# Mutating a minibinder against a KOW domain-containing protein

The target is a KOW domain-containing protein.

Target sequence: MNKLEYIPGDIVKIEYGKATGKIGFVTITFLRRKGCYSLVVFIGKGFQGSSKDDWIQTYNDEVSPIPLTTEILEKNGWVKEVMSRGVKNSHWVYTKPDIEEYGYFPIYIEKGIGDEFDVYPFTDNHDCKQIAYIKYVHQLQHILFGLGLNSEMEV

Starting binder sequence: GIEAVERALRMLREAFKDQPELKEAFQYMLDYVERHGASEDFSRAFRNNPEWRLIHRSLKMILRIFKYLGFDEDLIRAIEDAIRAFDEAQ

Predicted starting complex, target first:
Amino acid sequence: MNKLEYIPGDIVKIEYGKATGKIGFVTITFLRRKGCYSLVVFIGKGFQGSSKDDWIQTYNDEVSPIPLTTEILEKNGWVKEVMSRGVKNSHWVYTKPDIEEYGYFPIYIEKGIGDEFDVYPFTDNHDCKQIAYIKYVHQLQHILFGLGLNSEMEV
Amino acid sequence: GIEAVERALRMLREAFKDQPELKEAFQYMLDYVERHGASEDFSRAFRNNPEWRLIHRSLKMILRIFKYLGFDEDLIRAIEDAIRAFDEAQ
């Protein structure tokens, strides 16, 4: 039985069929039959040129994730800052401006080893337990969604 | 309540009737809502079933597309009403 990896809003790349190589976001997920999850992916780019051909039916196992990068973070409003975490060294992290809050966006992101990013809660108490290690855009989207934050992203 | 969700899904099914795969996706969502929405405990069903949360999220994503494209105002309003019904059930 295939597990459902992607939910509506997740950014994926299509790996099979006429739209192979196209990137879009999931609009619909549904169980077609036992062990078979279908996705509908919208690959349109804004107001112009969009059509019903921009809605691609595919499957949970026929898409691939998009690697998260520092460029994608910056495109989506994350700002590189220097932070001390209560260890000996300061280091670079990614935060978002919070114009409505009395400090910081509730999480920050640190570039990890290799292709990983480390996600931490932003708190006052100096206890910096990480929430997750992630590699892909949709994984960040899941964290944002779970926290009740805007999880829409561009790649 | 639930009638707003069913109406939106029927309108979406009709809008995509010439694309069998999408028509099937909306029919799946409509069948699920009709089977599980006949009870007065819609809010309890919503909390206990992740499929309701997926339908809710799907309608939000579809609404964003249709607002960008400037589609049929009646369809947009029906989707907004359905999303509101889910929001009120939480």

Every structure and binding outcome here is computed, and none has been measured.

## 1. M29W, R57Y, R64K

Binder Met29 rests on target Ile28, and binder Arg64 forms a salt bridge with target Glu152. Binder Arg57 lies against target Pro8 and Phe145, hydrogen bonding to the Pro8 backbone and Ser151. This variant's predicted binding is far weaker than that of the starting design, which remains the incumbent.

Trp29 adds target Phe30 and Lys64 keeps the salt bridge, but Tyr57 loses both hydrogen bonds. That loss is a plausible cause, though the mutations are not separated.

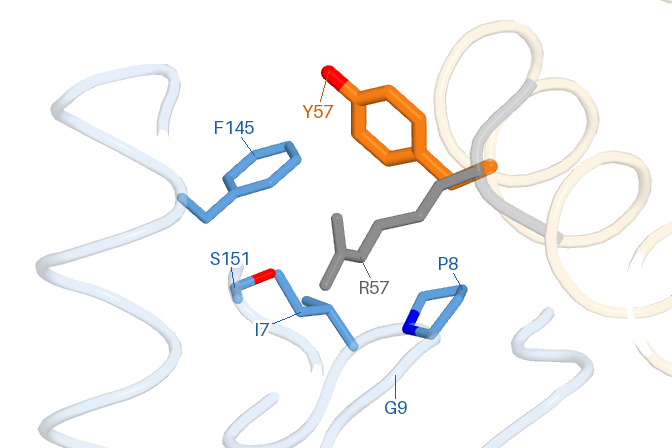
R57Y near target Pro8, Phe145 and Ser151, with the old side chain gray, the new one orange and target residues blue. The close-ups each come from a single predicted structure, whose polar contacts are dashed; the text goes by what most predictions agree on, which may be fewer bonds.

## 2. M61I

Binder Met61 covers target Pro8, Gly9 and Phe25. The computed verdict on M61I is inconsequential, so the incumbent stays.

Isoleucine keeps those partners and adds target Thr27, suggesting that either hydrophobic shape suits this patch.

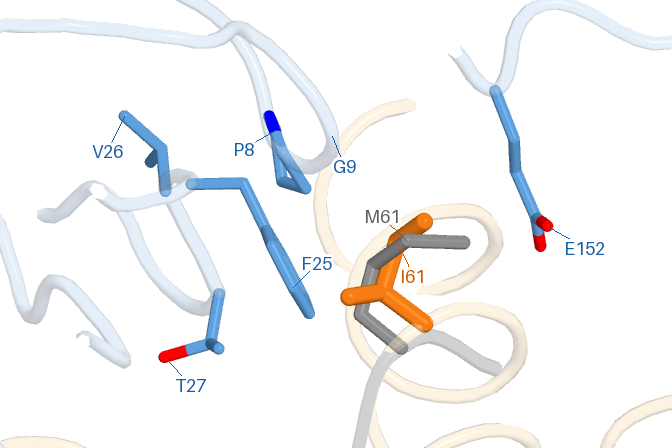
M61I beside target Pro8, Gly9, Phe25 and Thr27.

## 3. L69R

Leu69, in a binder loop, touches target Phe47 and Ser50. Carrying L69R, the design is predicted to bind more strongly and becomes the incumbent.

Arg69 lies along target Gly46, Phe47 and Gln48 and hydrogen bonds to the Lys45 and Gly46 backbone. Its long stem probably preserves packing while its tip reaches carbonyls that leucine cannot bond to.

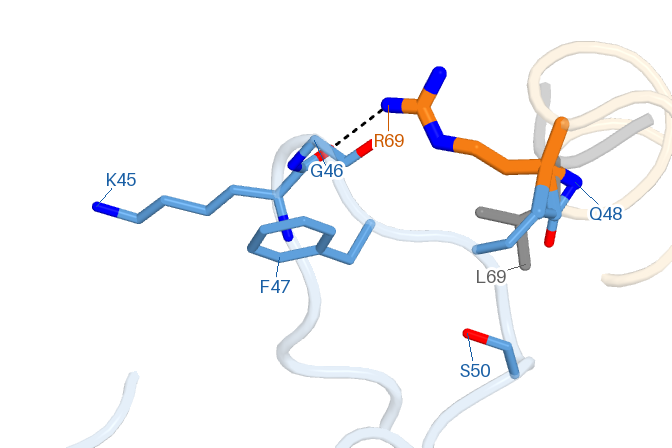
L69R beside target Lys45, Gly46, Phe47, Gln48 and Ser50.

## 4. Y28M, E51Q, L54Q

Binder Tyr28 touches target Phe30, binder Leu54 touches target Ile7, and binder Glu51 has no consistent partner. The variant's modelled binding is weaker than the incumbent's.

Met28 retains target Phe30 and Gln51 stays unengaged, while Gln54 trades target Ile7 for Pro8. Binder Glu24 and Met29 also lose packing. A polar amide may suit the nonpolar Ile7 patch poorly, but removing the tyrosine ring could matter too.

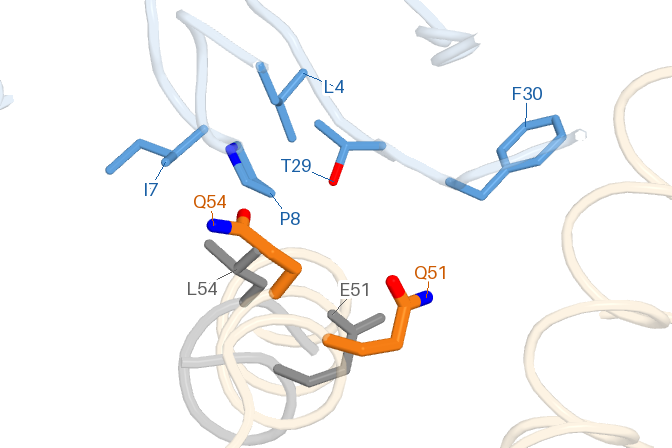
L54Q and E51Q with target Ile7, Pro8 and Phe30.

## 5. Q19F, E51Q, I62F

Binder Gln19 touches target Lys52, binder Ile62 sits on target Ile28 and Trp55, and binder Glu51 is unengaged. The computed verdict is strongly detrimental.

Phe19 adds target Trp55, Phe62 adds target Thr27 and Phe47, and Gln51 reaches target Phe30 and the Leu31 backbone. However, binder Arg69 loses its hydrogen bond to target Gly46. The bulky rings may gain contacts at the expense of overall fit.

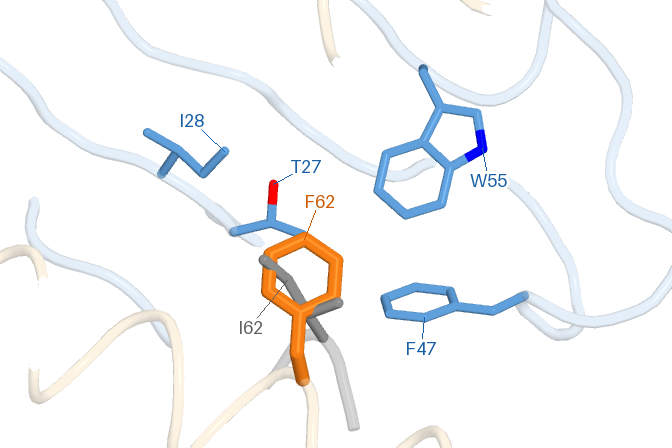
I62F among target Thr27, Ile28, Phe47 and Trp55.

## 6. M29L, R64Y

Binder Met29 meets target Ile28, and binder Arg64 pairs with target Glu152. With both mutations, the design is expected to bind about as well as the incumbent, which stays.

Leu29 keeps its partner, while Tyr64 exchanges the salt bridge for contact with target Phe25. Either both changes are mild or one offsets the other.

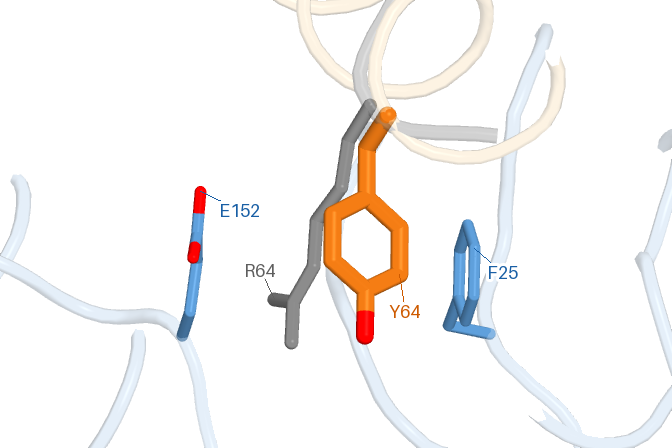
R64Y with target Phe25 and Glu152.

## 7. F16E, E21K, R53T

Binder Phe16 leans on target Trp55, binder Glu21 touches target Gln57, and binder Arg53 grazes target Phe145. This variant's predicted binding is far weaker than the incumbent's.

Lys21 keeps its partner, but Glu16 and Thr53 make no lasting contact, and some packing elsewhere disappears. Replacing an aromatic neighbor of target Trp55 with a charge is a likely contributor.

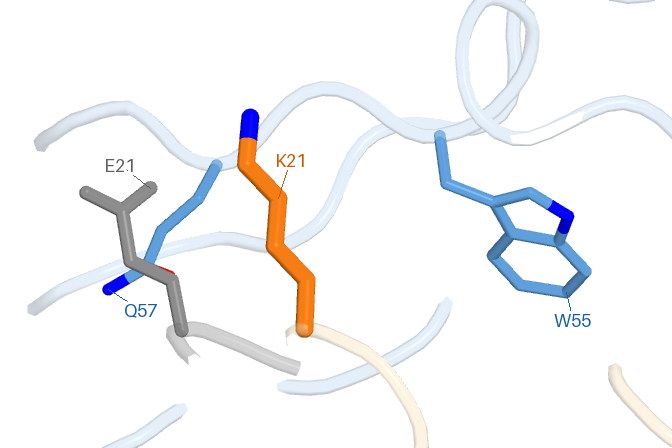
E21K near target Trp55 and Gln57.

## 8. Q19F

Binder Gln19, the loop residue against target Lys52, now changes alone. The modelled effect is strongly detrimental.

Phe19 still touches that lysine, but the binder shifts. Binder Ile62 leaves target Trp55, and binder Arg69 loses its hydrogen bond to target Gly46. The ring apparently disturbs how the binder sits, which could suffice to explain variant 5.

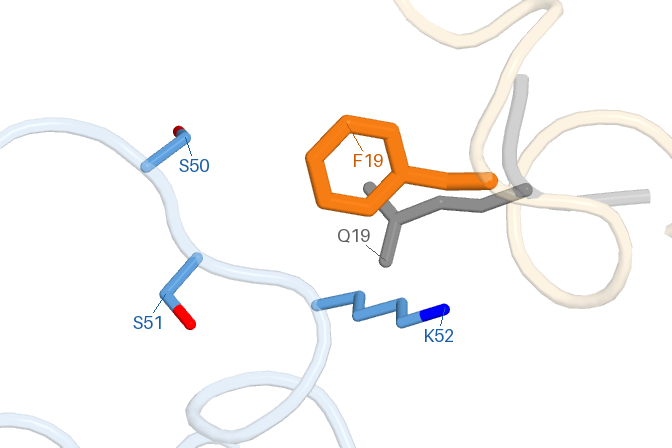
Q19F beside target Ser50, Ser51 and Lys52.

## 9. E21A, R64K, F71Y

Binder Glu21 contacts target Gln57, binder Arg64 pairs with target Glu152, and binder Phe71 brushes target Ser50. Carrying these mutations, the design is predicted to bind more weakly than the incumbent.

Ala21 and Lys64 retain their partners, and Tyr71 skims target Gly49 and Ser50. Binder Ile65 gains target Phe47, while binder Met29 loses target Ile28. These contacts do not clearly explain the decline.

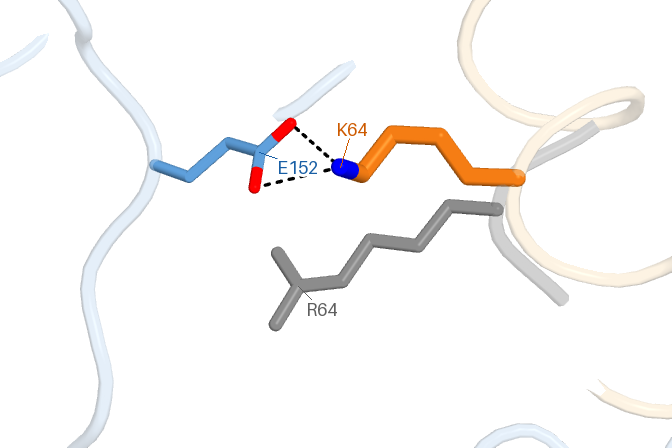
R64K beside target Glu152.

## 10. E51Q, R64K, F66I

Binder Glu51 lacks a regular partner, binder Arg64 bridges to target Glu152, and binder Phe66 meets target Trp55. This variant's computed binding is stronger than the incumbent's, and all three mutations carry forward.

Gln51 remains unengaged, Lys64 keeps the salt bridge, and Ile66 still meets the tryptophan. The contacts leave the gain unexplained, and no single mutation can take credit.

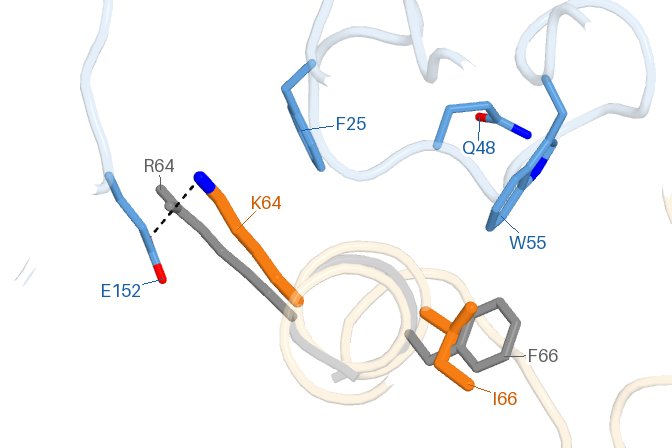
R64K and F66I with target Phe25, Gln48, Trp55 and Glu152.

## 11. S58A

Binder Ser58, in helix 4, sits against target Pro8 and hydrogen bonds to the target Thr27 backbone. The predicted verdict on S58A is strongly detrimental.

Ala58 keeps the proline contact but cannot make the bond, and binder Glu24, Tyr28 and Arg69 lose some packing. Since only a hydroxyl is removed, its bond probably helps position the helix on the target strand.

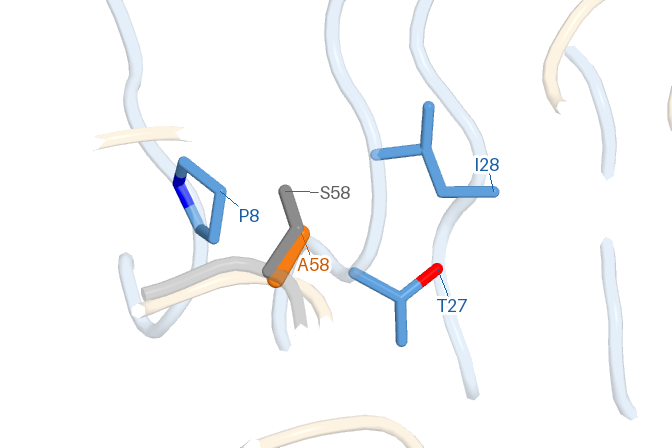
S58A with target Pro8, Thr27 and Ile28.

## 12. Y28M, S58A

Binder Tyr28 now covers target Phe30 and Leu31, while binder Ser58 engages target Pro8 and Thr27. With this pair of mutations, the design is expected to bind far more weakly than the incumbent.

Met28 keeps only target Phe30, and Ala58 merely grazes its partners. The missing hydroxyl probably explains much of this, and methionine offers no rescue.

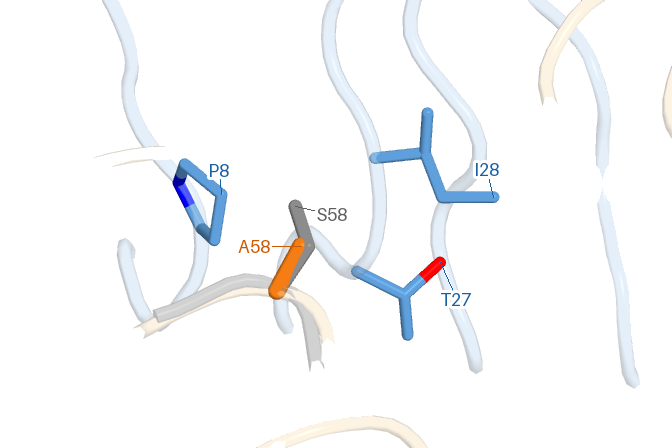
S58A near target Pro8, Thr27 and Ile28.

## 13. K64Y

Binder Lys64 forms the salt bridge with target Glu152. The K64Y variant's modelled binding is weaker than the incumbent's.

Tyr64 turns to target Phe25, and binder Arg69 loses target Ser50. The charge pair seems worth more than the ring contact. In variant 6, M29L or the different background may have masked that cost.

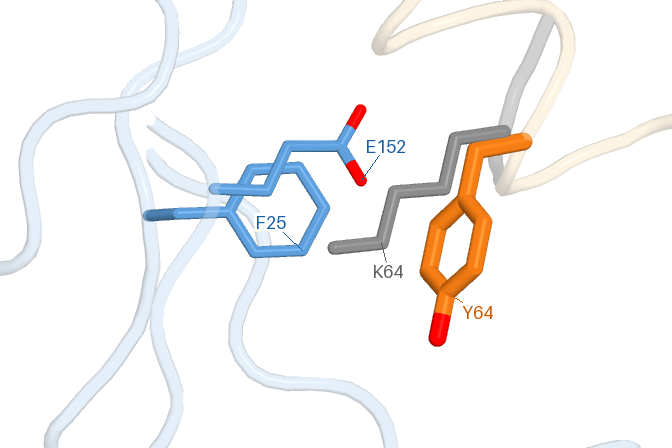
K64Y with target Phe25 and Glu152.

## 14. Q19F, P20G, L22P

Binder Gln19 now hydrogen bonds to the target Lys52 backbone. Binder Pro20 has no stable partner, and binder Leu22 rests on target Val40 and Trp55. The computed verdict is strongly detrimental.

Phe19 touches target Ser51, Lys52 and Trp55 without that bond, Gly20 stays unengaged, and Pro22 hardly reaches leucine's partners. Q19F is already costly alone, and glycine and proline here may also unsettle binder helix 2.

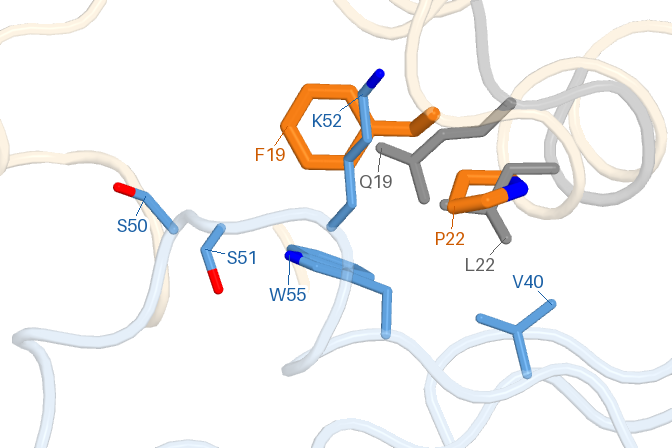
Q19F and L22P with target Val40, Lys52 and Trp55.

## 15. F26A, M29L

Binder Phe26 and Met29 both press on target Ile28. Carrying F26A and M29L, the design is predicted to bind more strongly and becomes the incumbent.

Ala26 gives up its contact, Leu29 keeps its own, and binder Leu54 gains target Pro8. Less bulk may let the helices settle, or leucine may simply fit better. Neither mutation is tested alone.

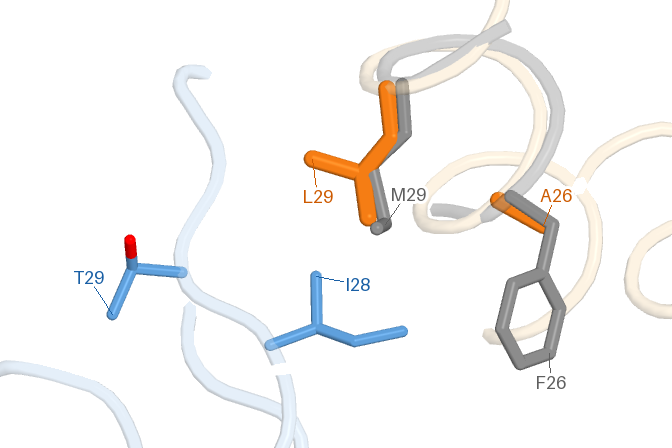
M29L and F26A near target Ile28 and Thr29.

## 16. E24Q

Binder Glu24 touches target Phe30 and forms a salt bridge with target Arg32. The E24Q variant's predicted binding is on par with that of the incumbent, which stays.

Gln24 keeps the packing and hydrogen bonds to both the side chain and backbone of that arginine, plausibly making up for the lost charge pair.

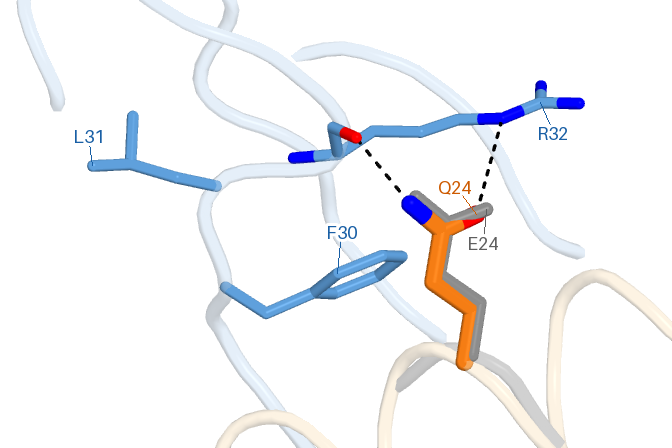
E24Q beside target Phe30, Leu31 and Arg32.

## 17. D18E

Asp18, in a binder loop, only brushes target Lys52. The modelled effect of D18E is inconsequential, and it is not kept.

Glu18 has no persistent contact, while binder Arg69 gains some packing and binder Lys64 loses some. A conservative swap at the edge of the interface probably matters little.

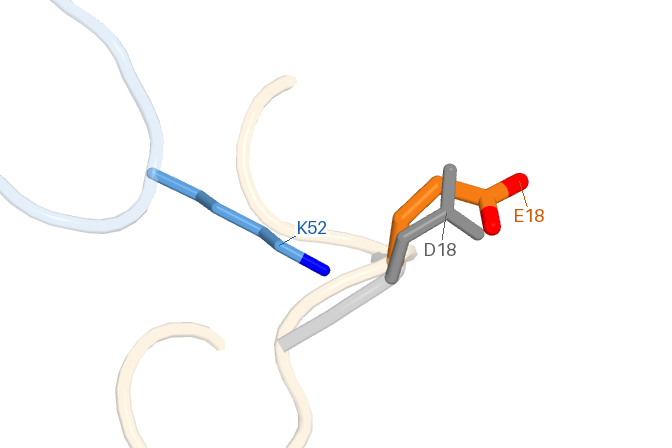
D18E near target Lys52.

## 18. L22Q, L29P

In binder helix 2, Leu22 contacts target Val40 and Trp55, and Leu29 contacts target Ile28. With both replaced, the design is expected to bind far more weakly than the incumbent.

Gln22 leaves target Val40, touches target Gln57 and hydrogen bonds to the target Trp55 backbone. Pro29 moves to target Phe30, and binder Ala25 loses target Ile28 and Phe30. Proline may distort the helix, while glutamine may poorly replace a hydrophobic contact.

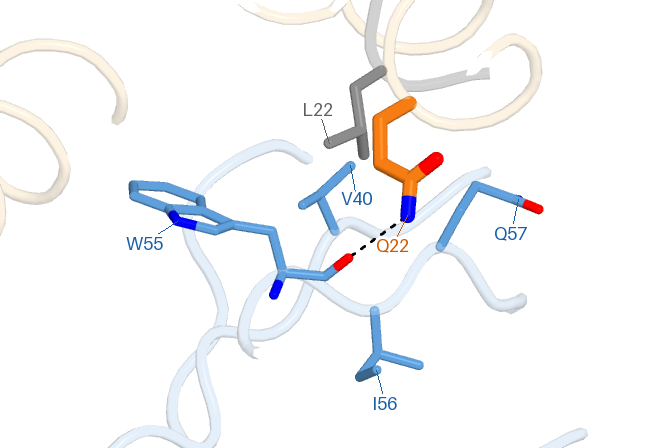
L22Q with target Val40, Trp55 and Gln57.

## What the predictions favor

The best design is variant 15, which carries F26A, M29L, E51Q, R64K, F66I and L69R. It is predicted to bind far better than the starting design, with a confidently modelled interface.

Final binder sequence: GIEAVERALRMLREAFKDQPELKEAAQYLLDYVERHGASEDFSRAFRNNPQWRLIHRSLKMILKIIKYRGFDEDLIRAIEDAIRAFDEAQ

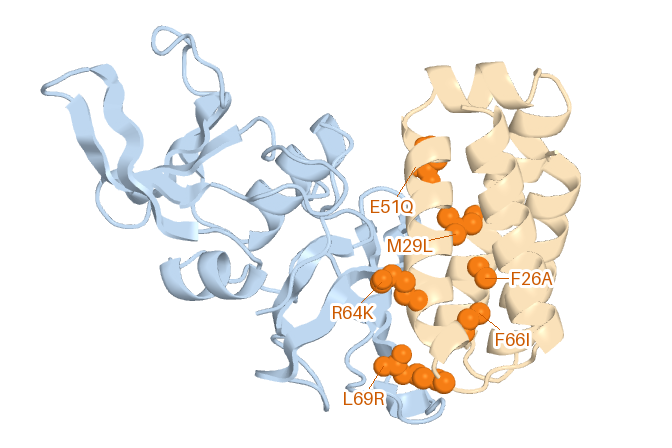
The final complex, with the target pale blue, the binder pale orange and side chains that differ from the start as orange spheres.

The predictions favor hydrophobic cover for target Ile28, Phe30 and Trp55, supplied by binder Phe16, Leu22, Ala25, Tyr28, Leu29, Ile62 and Ile65. Binder Leu54 and Met61 extend it around target Pro8, and isoleucine also serves at 61. Large rings are unnecessary at binder positions 26 and 66.

They also favor polar groups that reach the target backbone. Single mutations support serine at binder position 58, arginine at 69 and glutamine over phenylalanine at 19, while the case for Arg57 rests on a combined change. Binder position 64 suits a positive charge facing target Glu152, and position 24 accepts glutamate or glutamine beside target Arg32.

In the binder, the predictions disfavor phenylalanine at 19, losing the hydroxyl at 58 and, less severely, replacing Lys64 with tyrosine. Combined changes also caution against proline at 22 or 29 and polar or charged replacements at 16, 22 and 54.